Student: The target is the mitochondrial import receptor subunit TOM20 from Linum tenue.

Target sequence: MEFSEEDFTRLLVMEQARKTAEANYAKNPLDADNLTKWGGALLQLCQLERGPEAMSRMINEAVSKFEEALDINPSKHEALWGMGNAETNLAFLIPDPDQAEEHFLAAAQLYQRALDEAPNNLIYRQSLMEVSKVCFTHLFGSWRCPDIARYPFYM

Starting minibinder: RRPLSPAARRALENPPSTDEEFLEAAEAFLREYGDGGEISREEFAALSPDEQINYKFARGARLYLRALQ

Co-folded model of the target and the binder:
Amino acid sequence: MEFSEEDFTRLLVMEQARKTAEANYAKNPLDADNLTKWGGALLQLCQLERGPEAMSRMINEAVSKFEEALDINPSKHEALWGMGNAETNLAFLIPDPDQAEEHFLAAAQLYQRALDEAPNNLIYRQSLMEVSKVCFTHLFGSWRCPDIARYPFYM
Amino acid sequence: RRPLSPAARRALENPPSTDEEFLEAAEAFLREYGDGGEISREEFAALSPDEQINYKFARGARLYLRALQ
Repeated sequence: MEFSEEDFTRLLVMEQARKTAEANYAKNPLDADNLTKWGGALLQLCQLERGPEAMSRMINEAVSKFEEALDINPSKHEALWGMGNAETNLAFLIPDPDQAEEHFLAAAQLYQRALDEAPNNLIYRQSLMEVSKVCFTHLFGSWRCPDIARYPFYM
Repeated sequence: RRPLSPAARRALENPPSTDEEFLEAAEAFLREYGDGGEISREEFAALSPDEQINYKFARGARLYLRALQ
């Protein structure tokens, strides 16, 4: 994957965001907003990892941060949305369409939960629409790996 | 037990490619398959290959149609 100049700048900002979140966590580990931002940064930074196994490990680290945020604040819809993005990313790393489908279904459920908490959020509604379409079209073997900029793990 | 639904056969032979074609396929799957509900991993594995295809297409169609509302 080639990165544009804008992609490179965004990834530098996300690395700074990760470092800030780590420092803030050391001072206040019960900050659900900080944990959510940390998970979001990890999802963006997974693009720098080489190979699907390394990417999956960083994505699962992001899930851990979102889950911790939800333990603190169960209504944290930003973390629910972040978990949906993580599941979508995992689905695209899996070559087997049947296994990928399970992750797409999990993503749709997480986006629906985020939308239930924030019904007027257009990003959540769009995320649910897009993942549901990808999940259905994936069944026919006609989908391609979409441009990373078009999926919810993109800010 | 159940044979491959006619909608599933059509979609496998001529896969949908436009939004309108996906919508038509989704509606056909639900008319033909009906209310399947969720089943366990073990129950799914016991289905015939045709029944597995019917189940997955109906589940995907329900998700897709709900998202459009």

Tutor: All structures and outcomes here are computed predictions, not laboratory measurements.

Student: The first round changes the binder with Asp19Pro, Phe22Tyr and Ala67Pro. What happens?

Tutor: Asp19 forms a salt bridge with target Lys133, Phe22 rests against target Phe136, Thr137 and Phe140, and Ala67 meets target Met129. The calculation disfavors the set, so it is dropped. No reliable pose emerges. Proline can disrupt helices and cannot form the salt bridge, though no single cause is isolated.

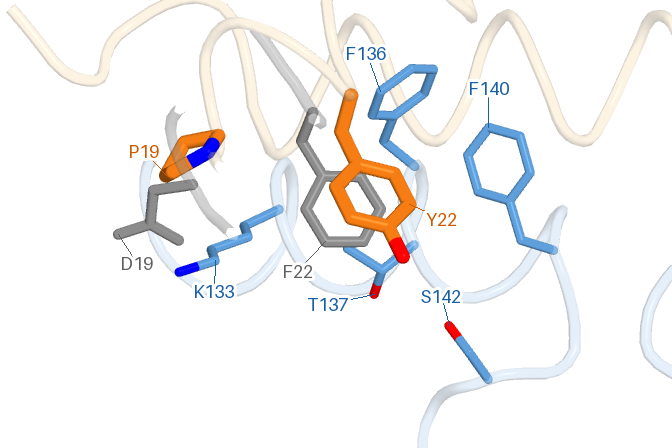
Phe22Tyr and Asp19Pro near target Lys133, Phe136 and Phe140, with old side chains gray, new ones orange and target residues blue. These views use one predicted model apiece and draw its polar contacts as dashes; some don't hold up in repeat predictions, and the text doesn't count them.

Student: Back on the starting design, what about Leu68Arg?

Tutor: Leu68 touches target Met129. Replacing it is expected to hurt. The binder's placement becomes uncertain, but a charged side chain plausibly suits methionine less well than an oily one.

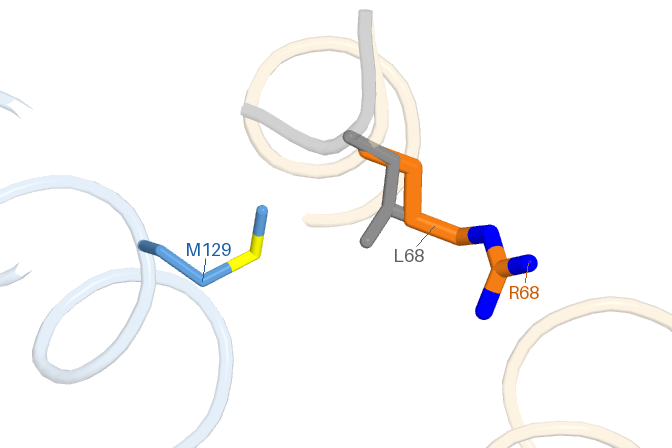
Leu68Arg beside target Met129.

Student: And Phe29Ala, Lys56Ala and Phe57Leu?

Tutor: Phe29 contacts target Phe136 and Phe140, Lys56 pairs with target Asp98 and Glu101, and Phe57 covers target Leu139 and Phe140. The predicted effect is negative, with no dependable structure. Shrinking two hydrophobic residues while removing a charge probably strips away useful contact.

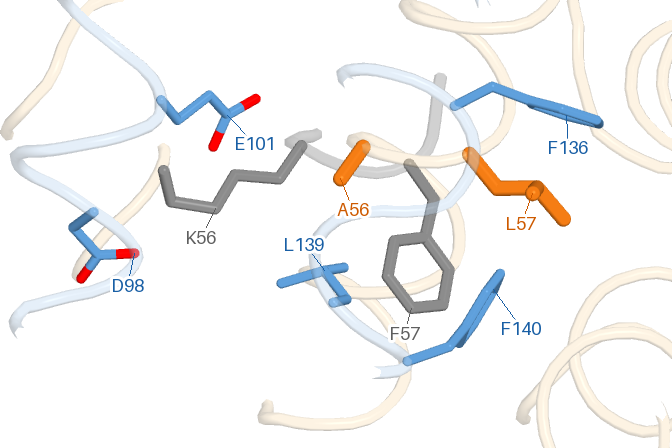
Lys56Ala and Phe57Leu with target Asp98, Glu101, Leu139 and Phe140.

Student: How do Ala11Val, Phe22Tyr and Phe29Met fare?

Tutor: All three original residues touch target Phe140, and both rings also reach target Phe136. This combination is disfavored. It may disturb the fit around those target rings, but the pose is too uncertain to tell.

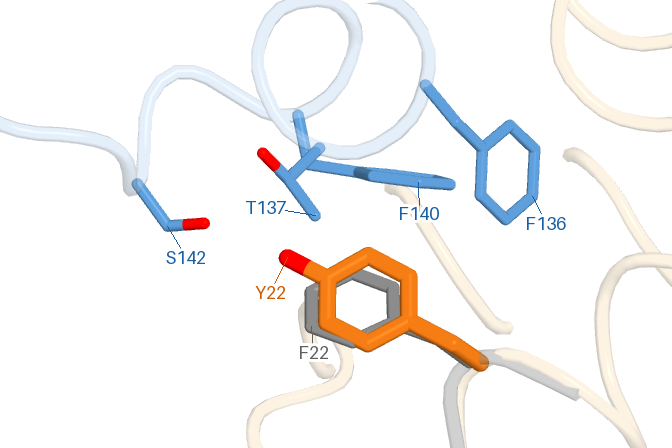
Phe22Tyr near target Phe136, Thr137 and Phe140.

Student: What about Lys56Leu, Leu63Pro and Ala67Ile?

Tutor: Lys56 bridges to target Asp98 and Glu101, Leu63 lies against target Ala108, Ser132 and Cys135, and Ala67 meets target Met129. Together the substitutions are expected to hurt. The binder cannot be placed reliably; a mid-helix proline and the lost charge are both suspects.

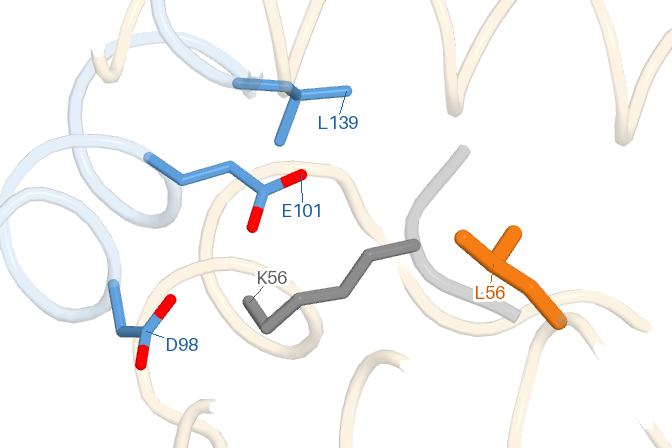
Lys56Leu with target Asp98, Glu101 and Leu139.

Student: And Ala61Gly alone?

Tutor: Ala61, in the binder's fourth helix, touches target Phe136. The predicted effect is negative, leaving the start as the best design so far. There is no trustworthy pose, but glycine removes a contacting methyl group and may loosen the helix.

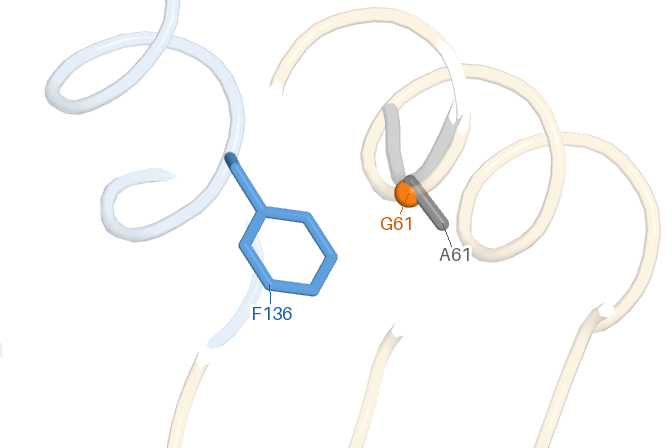
Ala61Gly beside target Phe136.

Student: What comes of Phe22Trp, Gly60Ile and Leu63Phe?

Tutor: Phe22 sits on target Phe136, Thr137 and Phe140, Gly60 only grazes target Phe136, and Leu63 meets target Ala108, Ser132 and Cys135. The calculation strongly favors this set, which becomes the best design so far.

The pose shifts. Trp22 contacts target Lys133, Phe136 and Phe140; Ile60 fits against target Ser132, Cys135, Phe136 and Leu139; and Phe63 reaches target Ala108, Gln109, Gln112 and Leu128. Binder Leu12 gains target Phe140, and binder Lys56 leans on target Glu101 and Leu139. Meanwhile binder Ala26 leaves target Phe136, and the salt bridges from binder Lys56 to target Asp98 and binder Arg59 to target Glu101 disappear. Fuller hydrophobic packing probably outweighs those losses, though this round cannot divide the credit.

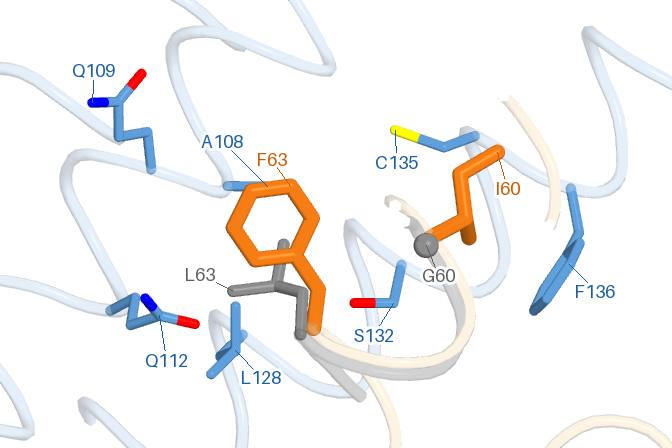
Leu63Phe and Gly60Ile with target Ala108, Gln112, Leu128, Ser132, Cys135 and Phe136.

Student: From that design, what do Pro16Lys, Ile53Leu and Ala67Val do?

Tutor: Pro16, in a loop, touches target Phe140, while Ile53 has no consistent partner. Ala67 nestles against target Leu128 and Met129, with a backbone hydrogen bond to target Arg125. The predicted effect is strongly negative, so these are discarded. With no clear pose, crowding by valine and a loosened loop are only possibilities.

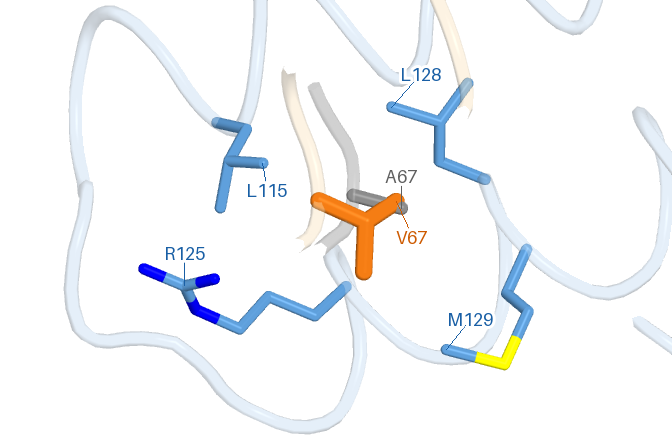
Ala67Val near target Arg125, Leu128 and Met129.

Student: What about Phe29Leu?

Tutor: In the current pose, Phe29 of the second helix makes no lasting target contact. The substitution is expected to help and is carried forward. Leu29 touches target Phe136, suggesting that its shape fits beside that ring better in the shifted arrangement.

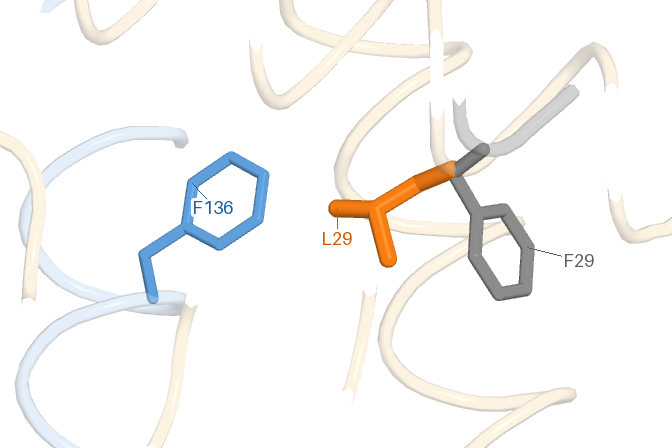
Phe29Leu beside target Phe136.

Student: Next, Pro15Met, Arg41Leu and Ala67Glu?

Tutor: Pro15 rests on target Phe140, Arg41 has no regular contact, and Ala67 still meets target Arg125, Leu128 and Met129. The set is strongly disfavored, and its placement is unresolved. Glutamate may be poorly tolerated against leucine and methionine, although losing the loop proline could also matter.

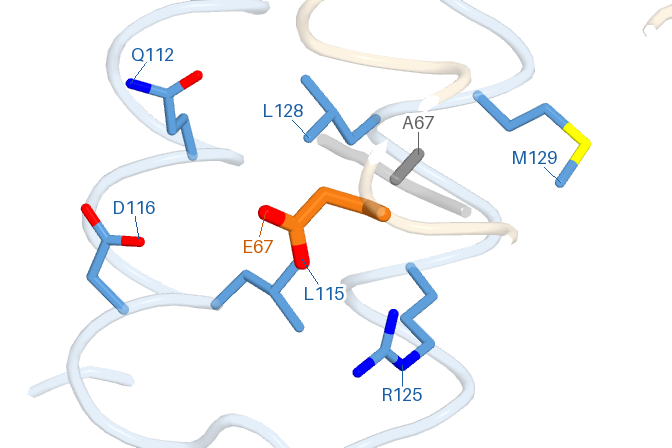
Ala67Glu with target Asp116, Arg125, Leu128 and Met129.

Student: And Pro15Arg, Pro16Asn and Ala67Ile?

Tutor: Both prolines touch target Phe140, and Ala67 has the same partners. These substitutions are expected to hurt badly. No convincing pose results. A polar, more flexible loop may cover target Phe140 poorly, and isoleucine may be too bulky for alanine's place.

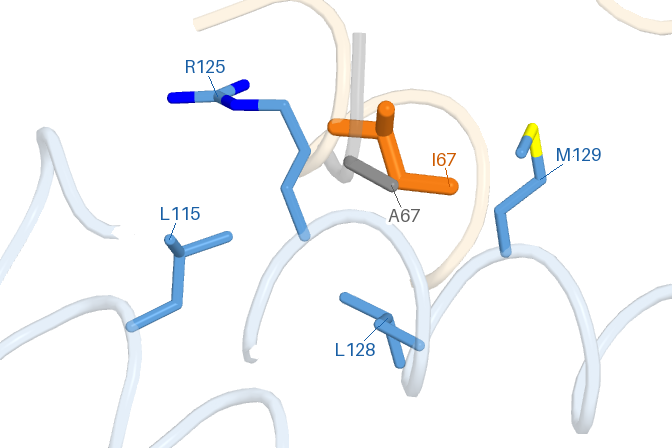
Ala67Ile near target Leu115, Arg125, Leu128 and Met129.

Student: How about Arg41Phe, Phe57Glu and Ile60Leu?

Tutor: Arg41 lacks a steady partner, Phe57 covers target Phe136, Leu139 and Phe140, and Ile60 meets target Ser132, Cys135 and Phe136. The calculation heavily disfavors the trio and gives no reliable arrangement. Putting a charge on that oily patch is a likely cost, but the leucine's effect cannot be separated.

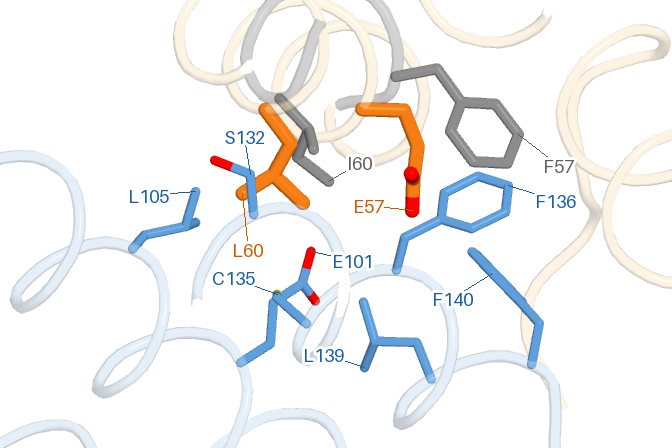
Ile60Leu and Phe57Glu with target Cys135, Phe136, Leu139 and Phe140.

Student: What happens with Ala11Val, Phe63Leu and Arg66Lys?

Tutor: Ala11 touches target Phe140, and Phe63 spans target Ala108, Gln109, Gln112 and Leu128. Arg66 lies along target Gln112, Leu115 and Leu128 and pairs with target Asp116, close to the like charge of target Arg125. The predicted effect is large and negative.

Val11 loses steady contact, Leu63 misses target Gln109, and Lys66 keeps the salt bridge but misses target Leu115. Binder Glu38 gains a hydrogen bond to target Gln109, while the backbone hydrogen bond between binder Tyr64 and target Ser132 goes. Thinner packing in several places may be responsible.

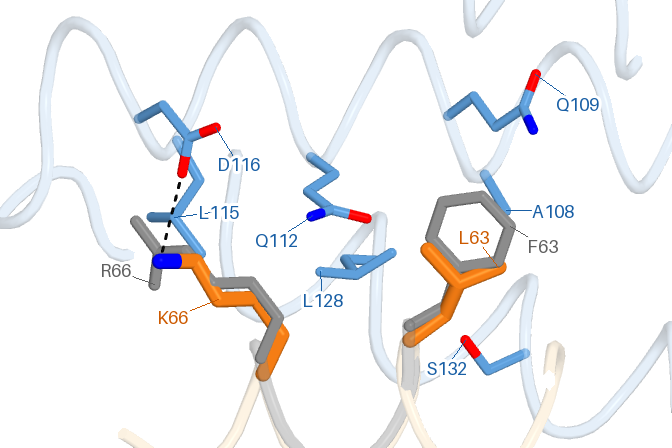
Arg66Lys and Phe63Leu with target Gln109, Gln112, Leu115 and Asp116.

Student: And Ala11Ile, Leu29Trp and Arg66Val?

Tutor: Ala11 meets target Phe140, Leu29 meets target Phe136, and Arg66 has the partners just described. This round is strongly disfavored. Neither Ile11 nor Trp29 holds a contact, and Val66 retains only target Gln112 and Leu128. Binder Leu12 also loses target Trp143, and binder Pro15 loses target Phe140. Added bulk near the target's rings and the missing salt bridge could both contribute.

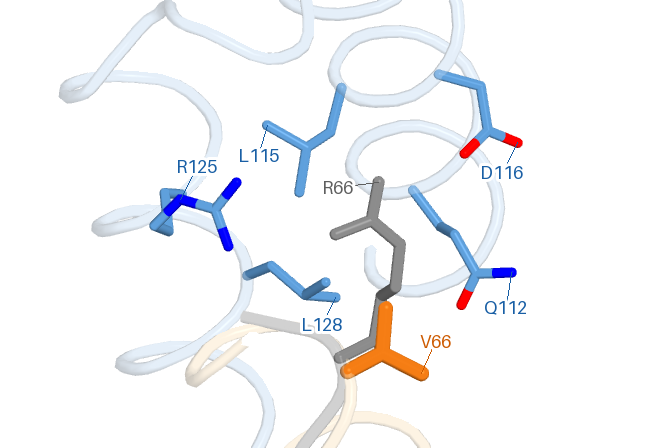
Arg66Val near target Gln112, Leu115, Asp116 and Leu128.

Student: What does Ile60Gly do by itself?

Tutor: Ile60 sits against target Ser132, Cys135 and Phe136. Restoring glycine is expected to hurt greatly, so isoleucine stays. Gly60 merely brushes those residues. Binder Leu12 loses target Trp143, binder Pro15 loses target Phe140, and binder Tyr64 loses its backbone hydrogen bond with target Ser132. This isolates the value of Ile60, which probably fills a central gap and steadies the surrounding interface.

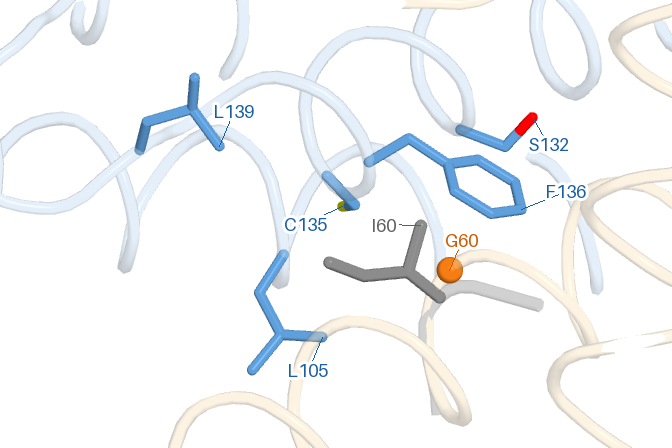
Ile60Gly with target Ser132, Cys135 and Phe136.

Student: What about Leu12Lys, Trp22Phe and Phe63Leu?

Tutor: Leu12 contacts target Phe140 and Trp143, Trp22 contacts target Lys133 and Phe136, and Phe63 occupies the patch around target Gln112. The calculation strongly disfavors the change.

Lys12 only skims target Leu139 and Phe140, Phe22 keeps the tryptophan's partners, and Leu63 loses target Gln109. Binder Ala26 and Tyr64 gain target Phe136, but target Ser132 loses both its contact with binder Ile60 and its hydrogen bond with binder Tyr64. Reduced hydrophobic coverage is a plausible explanation.

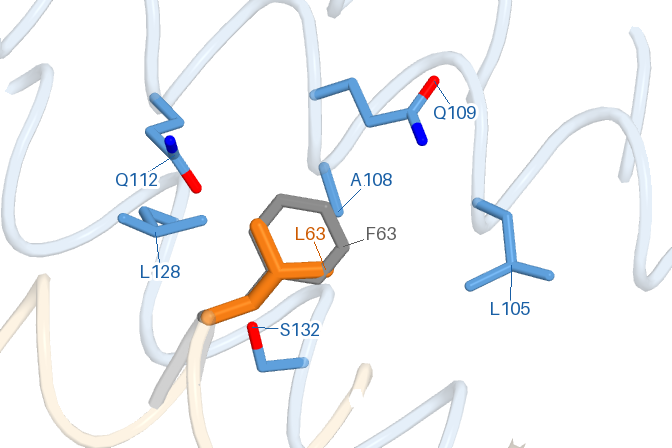
Phe63Leu near target Ala108, Gln109, Gln112 and Leu128.

Student: And Leu12Met, Leu23Arg and Ile53Leu?

Tutor: Leu12 touches target Phe140 and Trp143, Leu23 has no stable target contact, and Ile53 now touches target Trp143. The predicted effect is positive, and all three are kept. Met12 retains only target Phe140, while Arg23 and Leu53 make no consistent contact. The contacts do not explain the gain.

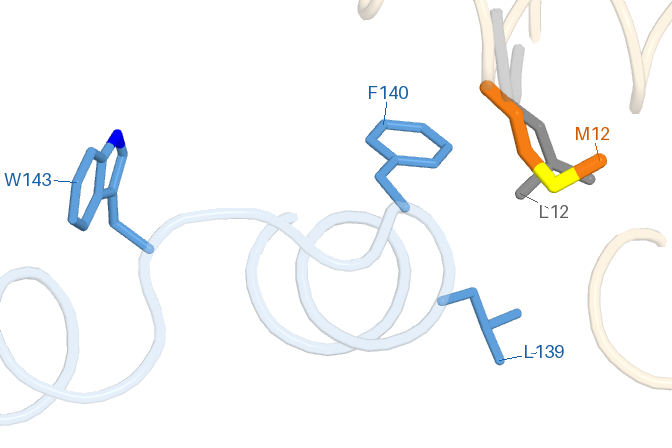
Leu12Met with target Leu139, Phe140 and Trp143.

Student: Which design is best overall?

Tutor: That one, carrying Leu12Met, Phe22Trp, Leu23Arg, Phe29Leu, Ile53Leu, Gly60Ile and Leu63Phe. It is strongly favored over the start, and its interface is predicted with confidence.

Final sequence: RRPLSPAARRAMENPPSTDEEWREAAEALLREYGDGGEISREEFAALSPDEQLNYKFARIARFYLRALQ

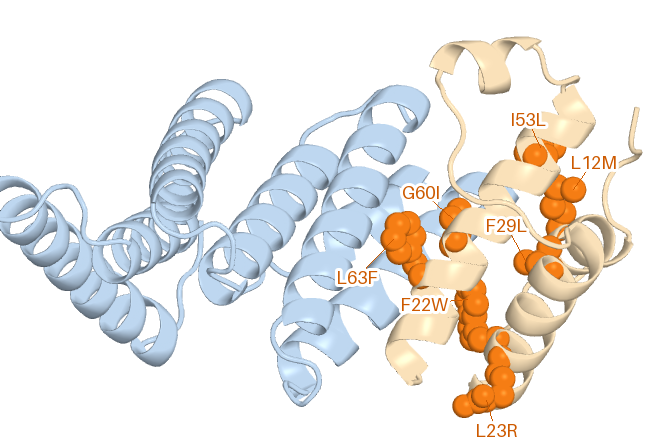
The whole final complex, with the target pale blue, the binder pale orange and side chains that differ from the start as orange spheres.

Student: So what does this target want from a binder?

Tutor: The predictions favor close hydrophobic packing, led by the binder's fourth helix. Ile60 fills the space at target Ser132, Cys135 and Phe136, flanked by aromatics: Phe57 at target Leu139 and Phe140, Phe63 between target Gln109 and Leu128, and Tyr64 at target Met129, Ser132 and Lys133. Binder Trp22 and Leu29 further enclose target Phe136, while binder Ala11, Met12, Pro15 and Pro16 give target Phe140 nonpolar cover. Complementary charges border this core, with binder Asp19, Lys56 and Arg66 pairing with target Lys133, Glu101 and Asp116, respectively.

Single substitutions give the clearest evidence: isoleucine over glycine at binder position 60, leucine over phenylalanine at 29 and, in the starting design, alanine over glycine at 61 and leucine over arginine at 68. Grouped substitutions suggest, less certainly, keeping binder positions 11 and 67 small, retaining the loop prolines, and avoiding new prolines in helices or charges against the target's aromatic patch.